# Fitting a minibinder to a winged helix-turn-helix regulator

The binder covers a surface made of two helices and a neighbouring loop, where lysine and arginine side chains mingle with hydrophobic ones. This surface belongs to a winged helix-turn-helix transcriptional regulator from Segatella copri.

Target sequence: MNHDETCKEIVTPNEQIPIGDNQQEIINFIVNSGKTDLKSISKATGLKVSRTRDYLEMLVDKGLIEVDGEYNKKIFKIKEIPNI

Starting minibinder, 74 residues: PSDADRTLAILEKLKKKDDDELKKKAAEMEALVRKGPSSDKLDEVLVVLEDGQKNPKADLKKVVEHNIKILEAN

All structures and binding effects here are computed predictions rather than experimental measurements. In each round, a script makes one or more swaps in the current lead, the best binder so far.

## Helices 3 and 4 of the binder

What does Asp51Trp/Asp59Glu do? The binder's Asp51, in helix 3, forms a salt bridge with target Arg53 and sits near the like-charged target Glu57, while Asp59, in helix 4, has no lasting contact. Predicted binding is much weaker, and the binder has no reliable placement. Either swap could be responsible.

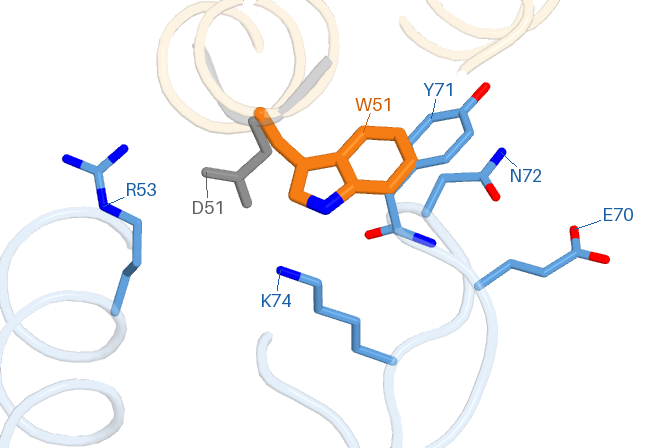
Asp51Trp is overlaid on the earlier pose, with the old side chain gray, the new one orange, and target residues including Arg53, Tyr71 and Lys74 blue. Only one of the repeated predictions is pictured each time, with dashes for its possible hydrogen bonds; the text goes by what most predictions agree on, which may be fewer bonds.

How does Asp43Arg fare? Asp43, in helix 3, rests against target Lys48 and Ser50, hydrogen bonding to that serine and to the backbone of target Val49 and Ser50. The modelled interface deteriorates sharply, leaving the pose uncertain. Aspartate can accept hydrogen bonds from backbone amides, a job that arginine's side chain probably cannot take over.

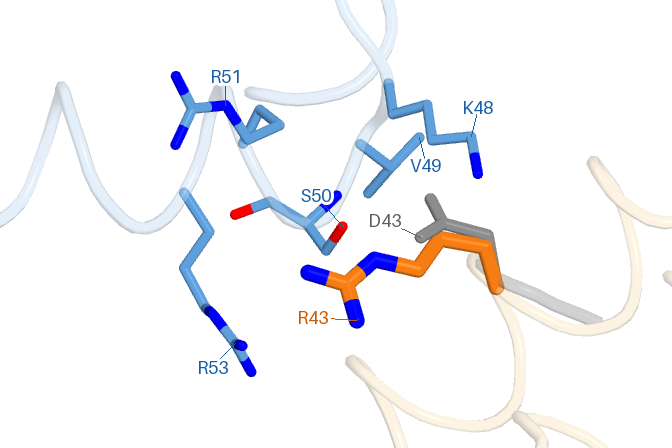
Asp43Arg is overlaid on the earlier pose beside target Lys48, Val49 and Ser50.

What about Val63Leu, where the helix 4 valine touches target Tyr71? The variant comes out behind in the prediction, without a dependable pose. The longer leucine may fit poorly against the ring.

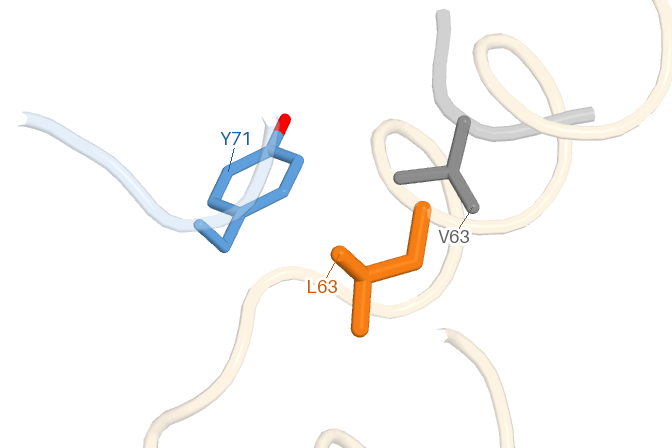
Val63Leu is shown with target Tyr71.

Does His66Phe matter, given that this helix 4 histidine makes no consistent contact? The predicted effect is negative and the placement becomes unclear. The contacts do not explain why.

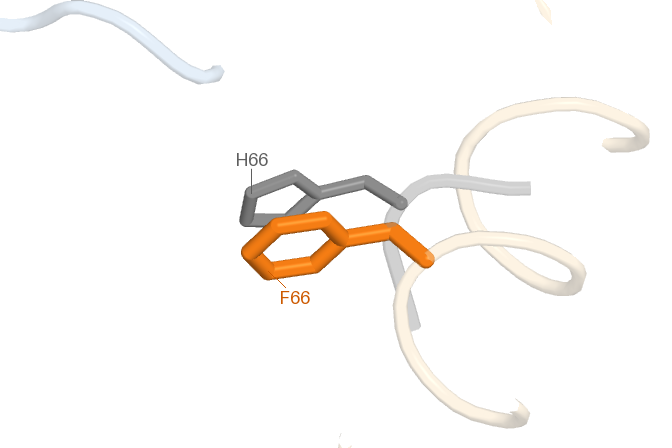
His66Phe is shown with no target residue close enough to draw.

What happens with Asp51Trp alone, replacing the partner of target Arg53? The binder is predicted to bind far more weakly and finds no settled position. It plausibly loses the salt bridge without managing to seat the bulky ring.

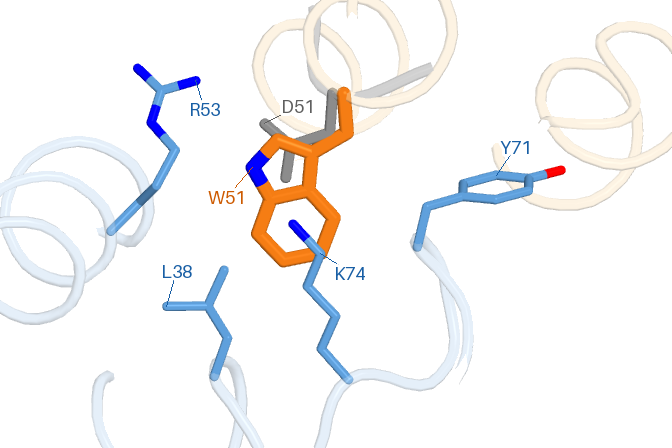
Asp51Trp is overlaid on the earlier pose among target Leu38, Arg53, Tyr71 and Lys74.

And Asp51Trp/His66Phe, which changes both the salt-bridging aspartate and the unengaged histidine? The pair falls far behind in the prediction, with no trustworthy pose. Neither swap appears to compensate for the other.

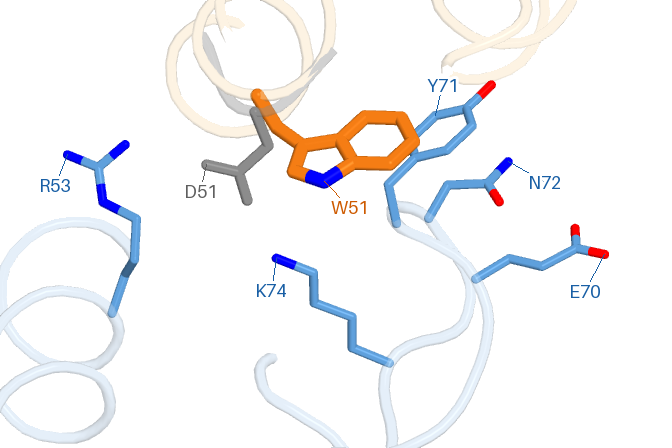
Asp51Trp is overlaid on the earlier pose near target Arg53, Tyr71 and Asn72.

What follows from Gly52Ala, at a helix 3 glycine that only grazes target Tyr71? Predicted binding is weaker and the arrangement is uncertain. Even a methyl group may crowd this spot.

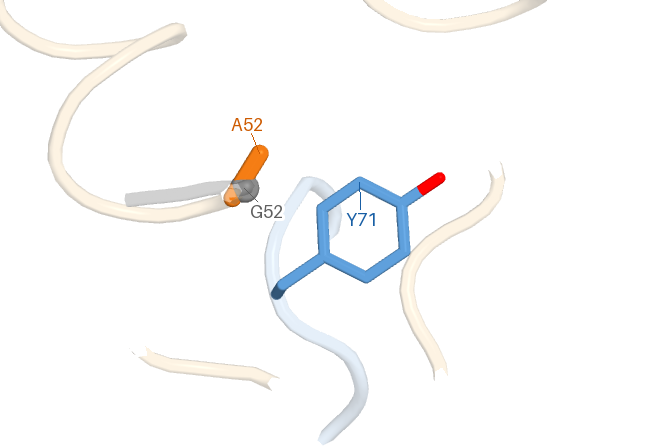
Gly52Ala is shown beside target Tyr71.

How does the interface respond to Glu44Tyr? Glu44, in helix 3, lies against target Lys39 and Val49 and forms a salt bridge with the lysine. The predicted effect is strongly negative, with no clear pose, probably because neutral tyrosine cannot maintain the charge pair. The starting design remains the current lead.

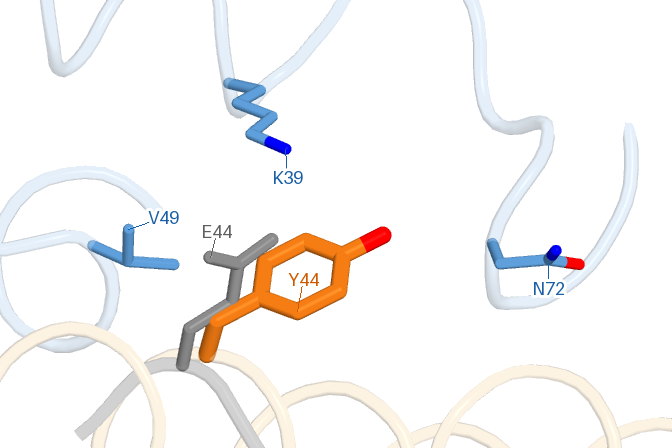
Glu44Tyr is shown with target Lys39, Val49 and Asn72.

## The end of helix 3 and the adjoining loop

What does Asp51Trp/Asn55Ala do? Asp51 pairs with target Arg53, and Asn55, in the binder's loop, just brushes target Tyr71. The modelled interface improves, and this variant becomes the current lead.

Trp51 now nestles among target Leu38, Arg53, Tyr71, Lys74 and Phe76 and hydrogen bonds to target Glu57. The site suits an indole, offering hydrophobic groups and the long stems of charged residues around the ring, plus an acceptor for its NH. Ala55 has no steady contact, yet Asp51Trp alone fares badly, so the smaller loop residue may let the tryptophan settle. Asn55Ala is not tested by itself.

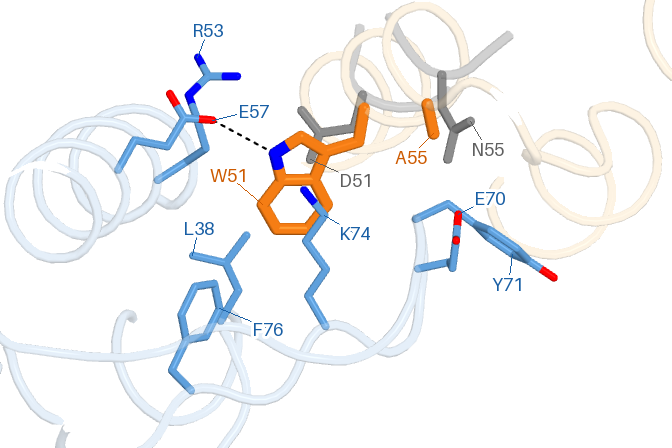
Asp51Trp/Asn55Ala is shown with target residues including Leu38, Arg53, Glu57, Tyr71 and Phe76.

## The supporting helices and the target's Tyr71 loop

Does Thr7Ile, at a helix 1 position with no regular target contact, make a difference? Predicted binding is much weaker, and the binder can no longer be placed reliably. The contacts offer no explanation.

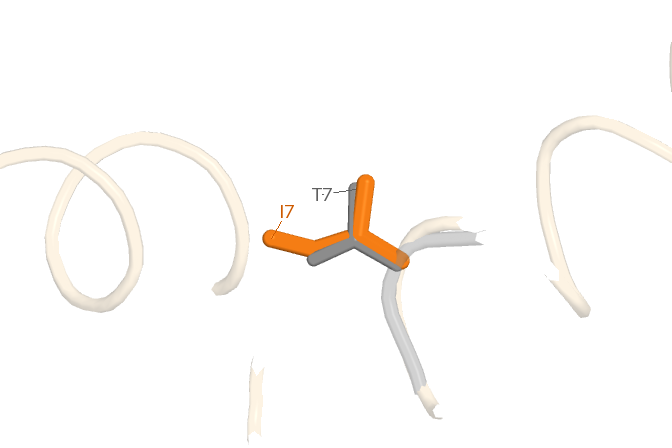
Thr7Ile is overlaid on the earlier pose, with no target residue near enough to draw.

What about Met29Gln/His66Phe? Met29, in helix 2, has no stable contact, while in the current lead His66 touches target Asn72 and hydrogen bonds to it. The modelled interface deteriorates greatly and its geometry is unresolved. Glutamine might disturb the binder's own packing, or the hydrogen bond might be missed, but this round cannot separate the swaps.

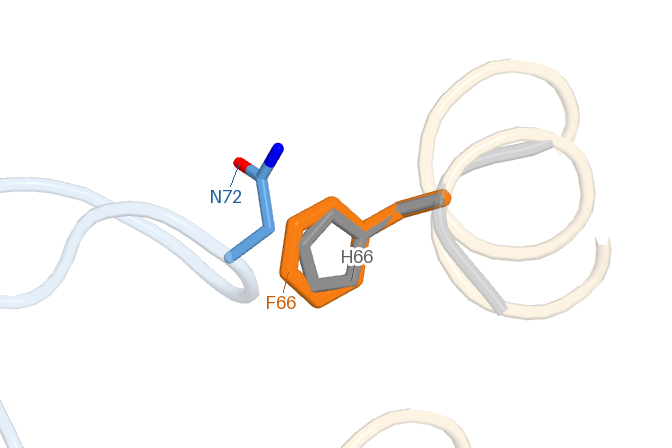
His66Phe is overlaid on the earlier pose beside target Asn72.

How does Asp59Glu fare, with Asp59 now skimming target Tyr71? The binder is predicted to bind much more tightly, and the swap joins the current lead. Glu59 lies against the tyrosine, and the binder's Val48 gains a contact with target Asn72. The extra methylene probably supplies the reach to meet the ring while keeping the same charge.

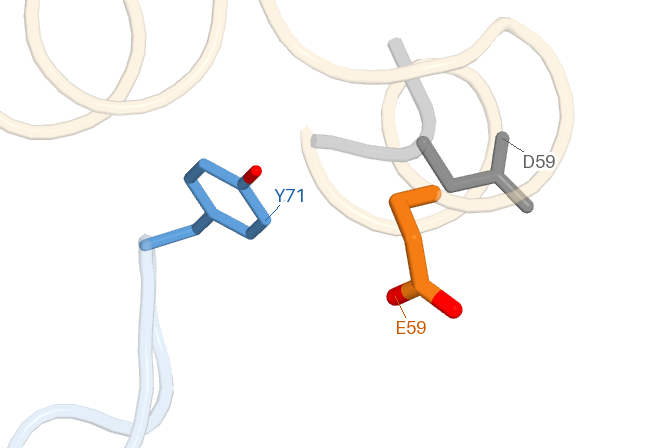
Asp59Glu is shown with target Tyr71.

What happens under Trp51Asp/Ala55Asn, which restores two starting residues? Trp51 sits among target Leu38, Arg53, Tyr71, Lys74 and Phe76, and Ala55 by now also contacts that tyrosine. The variant comes out far behind in the prediction, lacking a credible pose. Glu59 apparently cannot support the interface without this pair, so Trp51 and Ala55 stay.

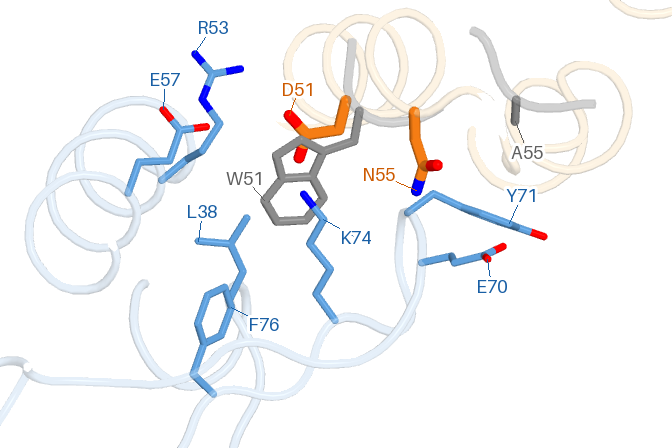
Trp51Asp/Ala55Asn is shown with target residues including Leu38, Arg53, Tyr71 and Phe76.

What does His66Phe do in the current lead, where the histidine leans on target Asn72? The predicted effect is positive, and the swap is kept. Phe66 touches the same asparagine, so the contacts alone do not account for the gain. Since this swap is unfavorable in the starting design, its value probably depends on how the other changes position helix 4 against the target's loop.

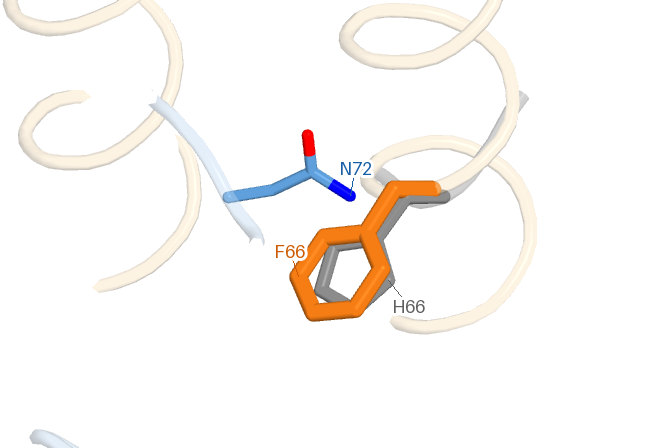
His66Phe is shown beside target Asn72.

## Along the face of helix 3

How does Asp43Leu play out? Asp43 still touches target Lys48 and holds its hydrogen bonds to target Val49 and Ser50. Predicted binding is far weaker, with no well-defined pose. Leucine, like arginine, has no side-chain acceptor, which suggests that those hydrogen bonds are what the position provides.

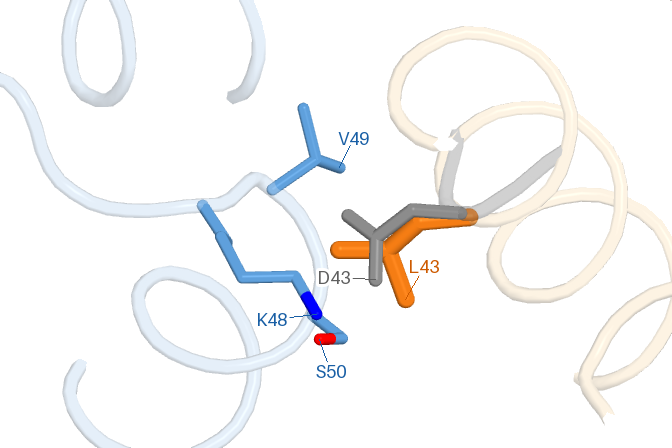
Asp43Leu is overlaid on the earlier pose with target Lys48, Val49 and Ser50.

What comes of Val48Gln/Gly52Ala? Val48 rests on target Asn72, and Gly52 has only glancing contact with target Tyr71. The modelled interface deteriorates severely, leaving the placement in doubt. Gly52Ala alone is unfavorable in the starting design, so crowding may contribute, but the glutamine's share is unknown.

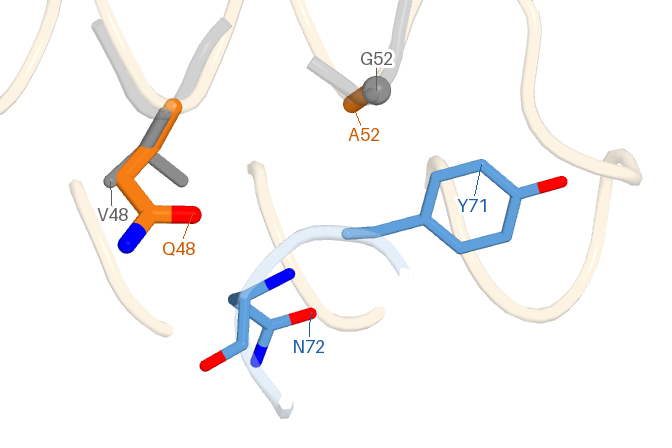
Val48Gln/Gly52Ala is overlaid on the earlier pose near target Tyr71 and Asn72.

What is the effect of Glu50Phe, at a glutamate that forms a salt bridge with target Arg53? The binder is predicted to bind much more weakly and adopts no convincing pose. With Asp51 already replaced, the swap removes the binder's remaining salt bridge to that arginine, a loss the aromatic ring seemingly cannot offset.

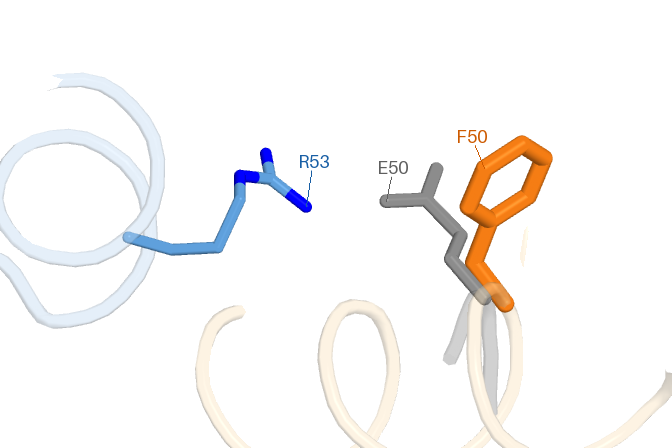
Glu50Phe is overlaid on the earlier pose beside target Arg53.

## The whole interface

The best design carries Asp51Trp/Asn55Ala/Asp59Glu/His66Phe. It comes out far ahead of the starting design in the prediction, and its interface is modelled with confidence.

Final sequence: PSDADRTLAILEKLKKKDDDELKKKAAEMEALVRKGPSSDKLDEVLVVLEWGQKAPKAELKKVVEFNIKILEAN

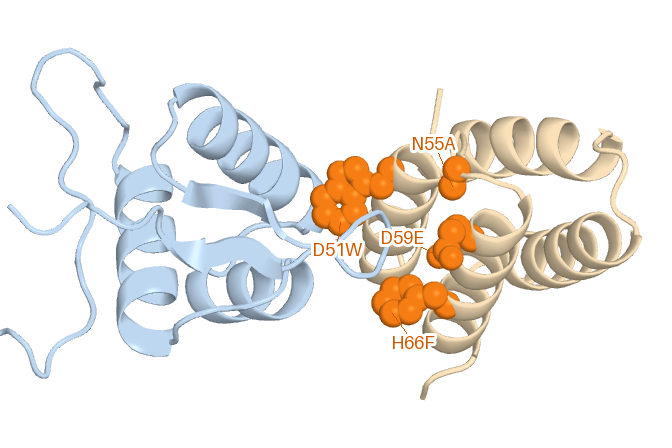
The final complex is shown with the target pale blue, the binder pale orange, and the side chains that differ from the start as orange spheres.

What does this target want from a binder? The predictions favor three acidic anchors on helix 3: Asp43 for hydrogen bonds to target Val49 and Ser50, Glu44 for target Lys39, and Glu50 for target Arg53. Between them, the binder's Val47, which is never varied, contacts target Val49, Ser50 and Arg53.

They also favor tryptophan at binder position 51, in the site lined by target Leu38, Tyr71 and Phe76, when alanine accompanies it at 55. In that setting, the longer acid Glu59 joins Ala55 and the compact Val63 around target Tyr71, while the nonpolar Val48 and Phe66 meet target Asn72.

The predictions argue against trading the acidic anchors for basic, hydrophobic or aromatic residues, and against enlarging the binder's Gly52 or Val63. They also warn against assuming that positions without target contacts, such as the binder's Thr7, are free to change, or that a swap behaves the same way in every design.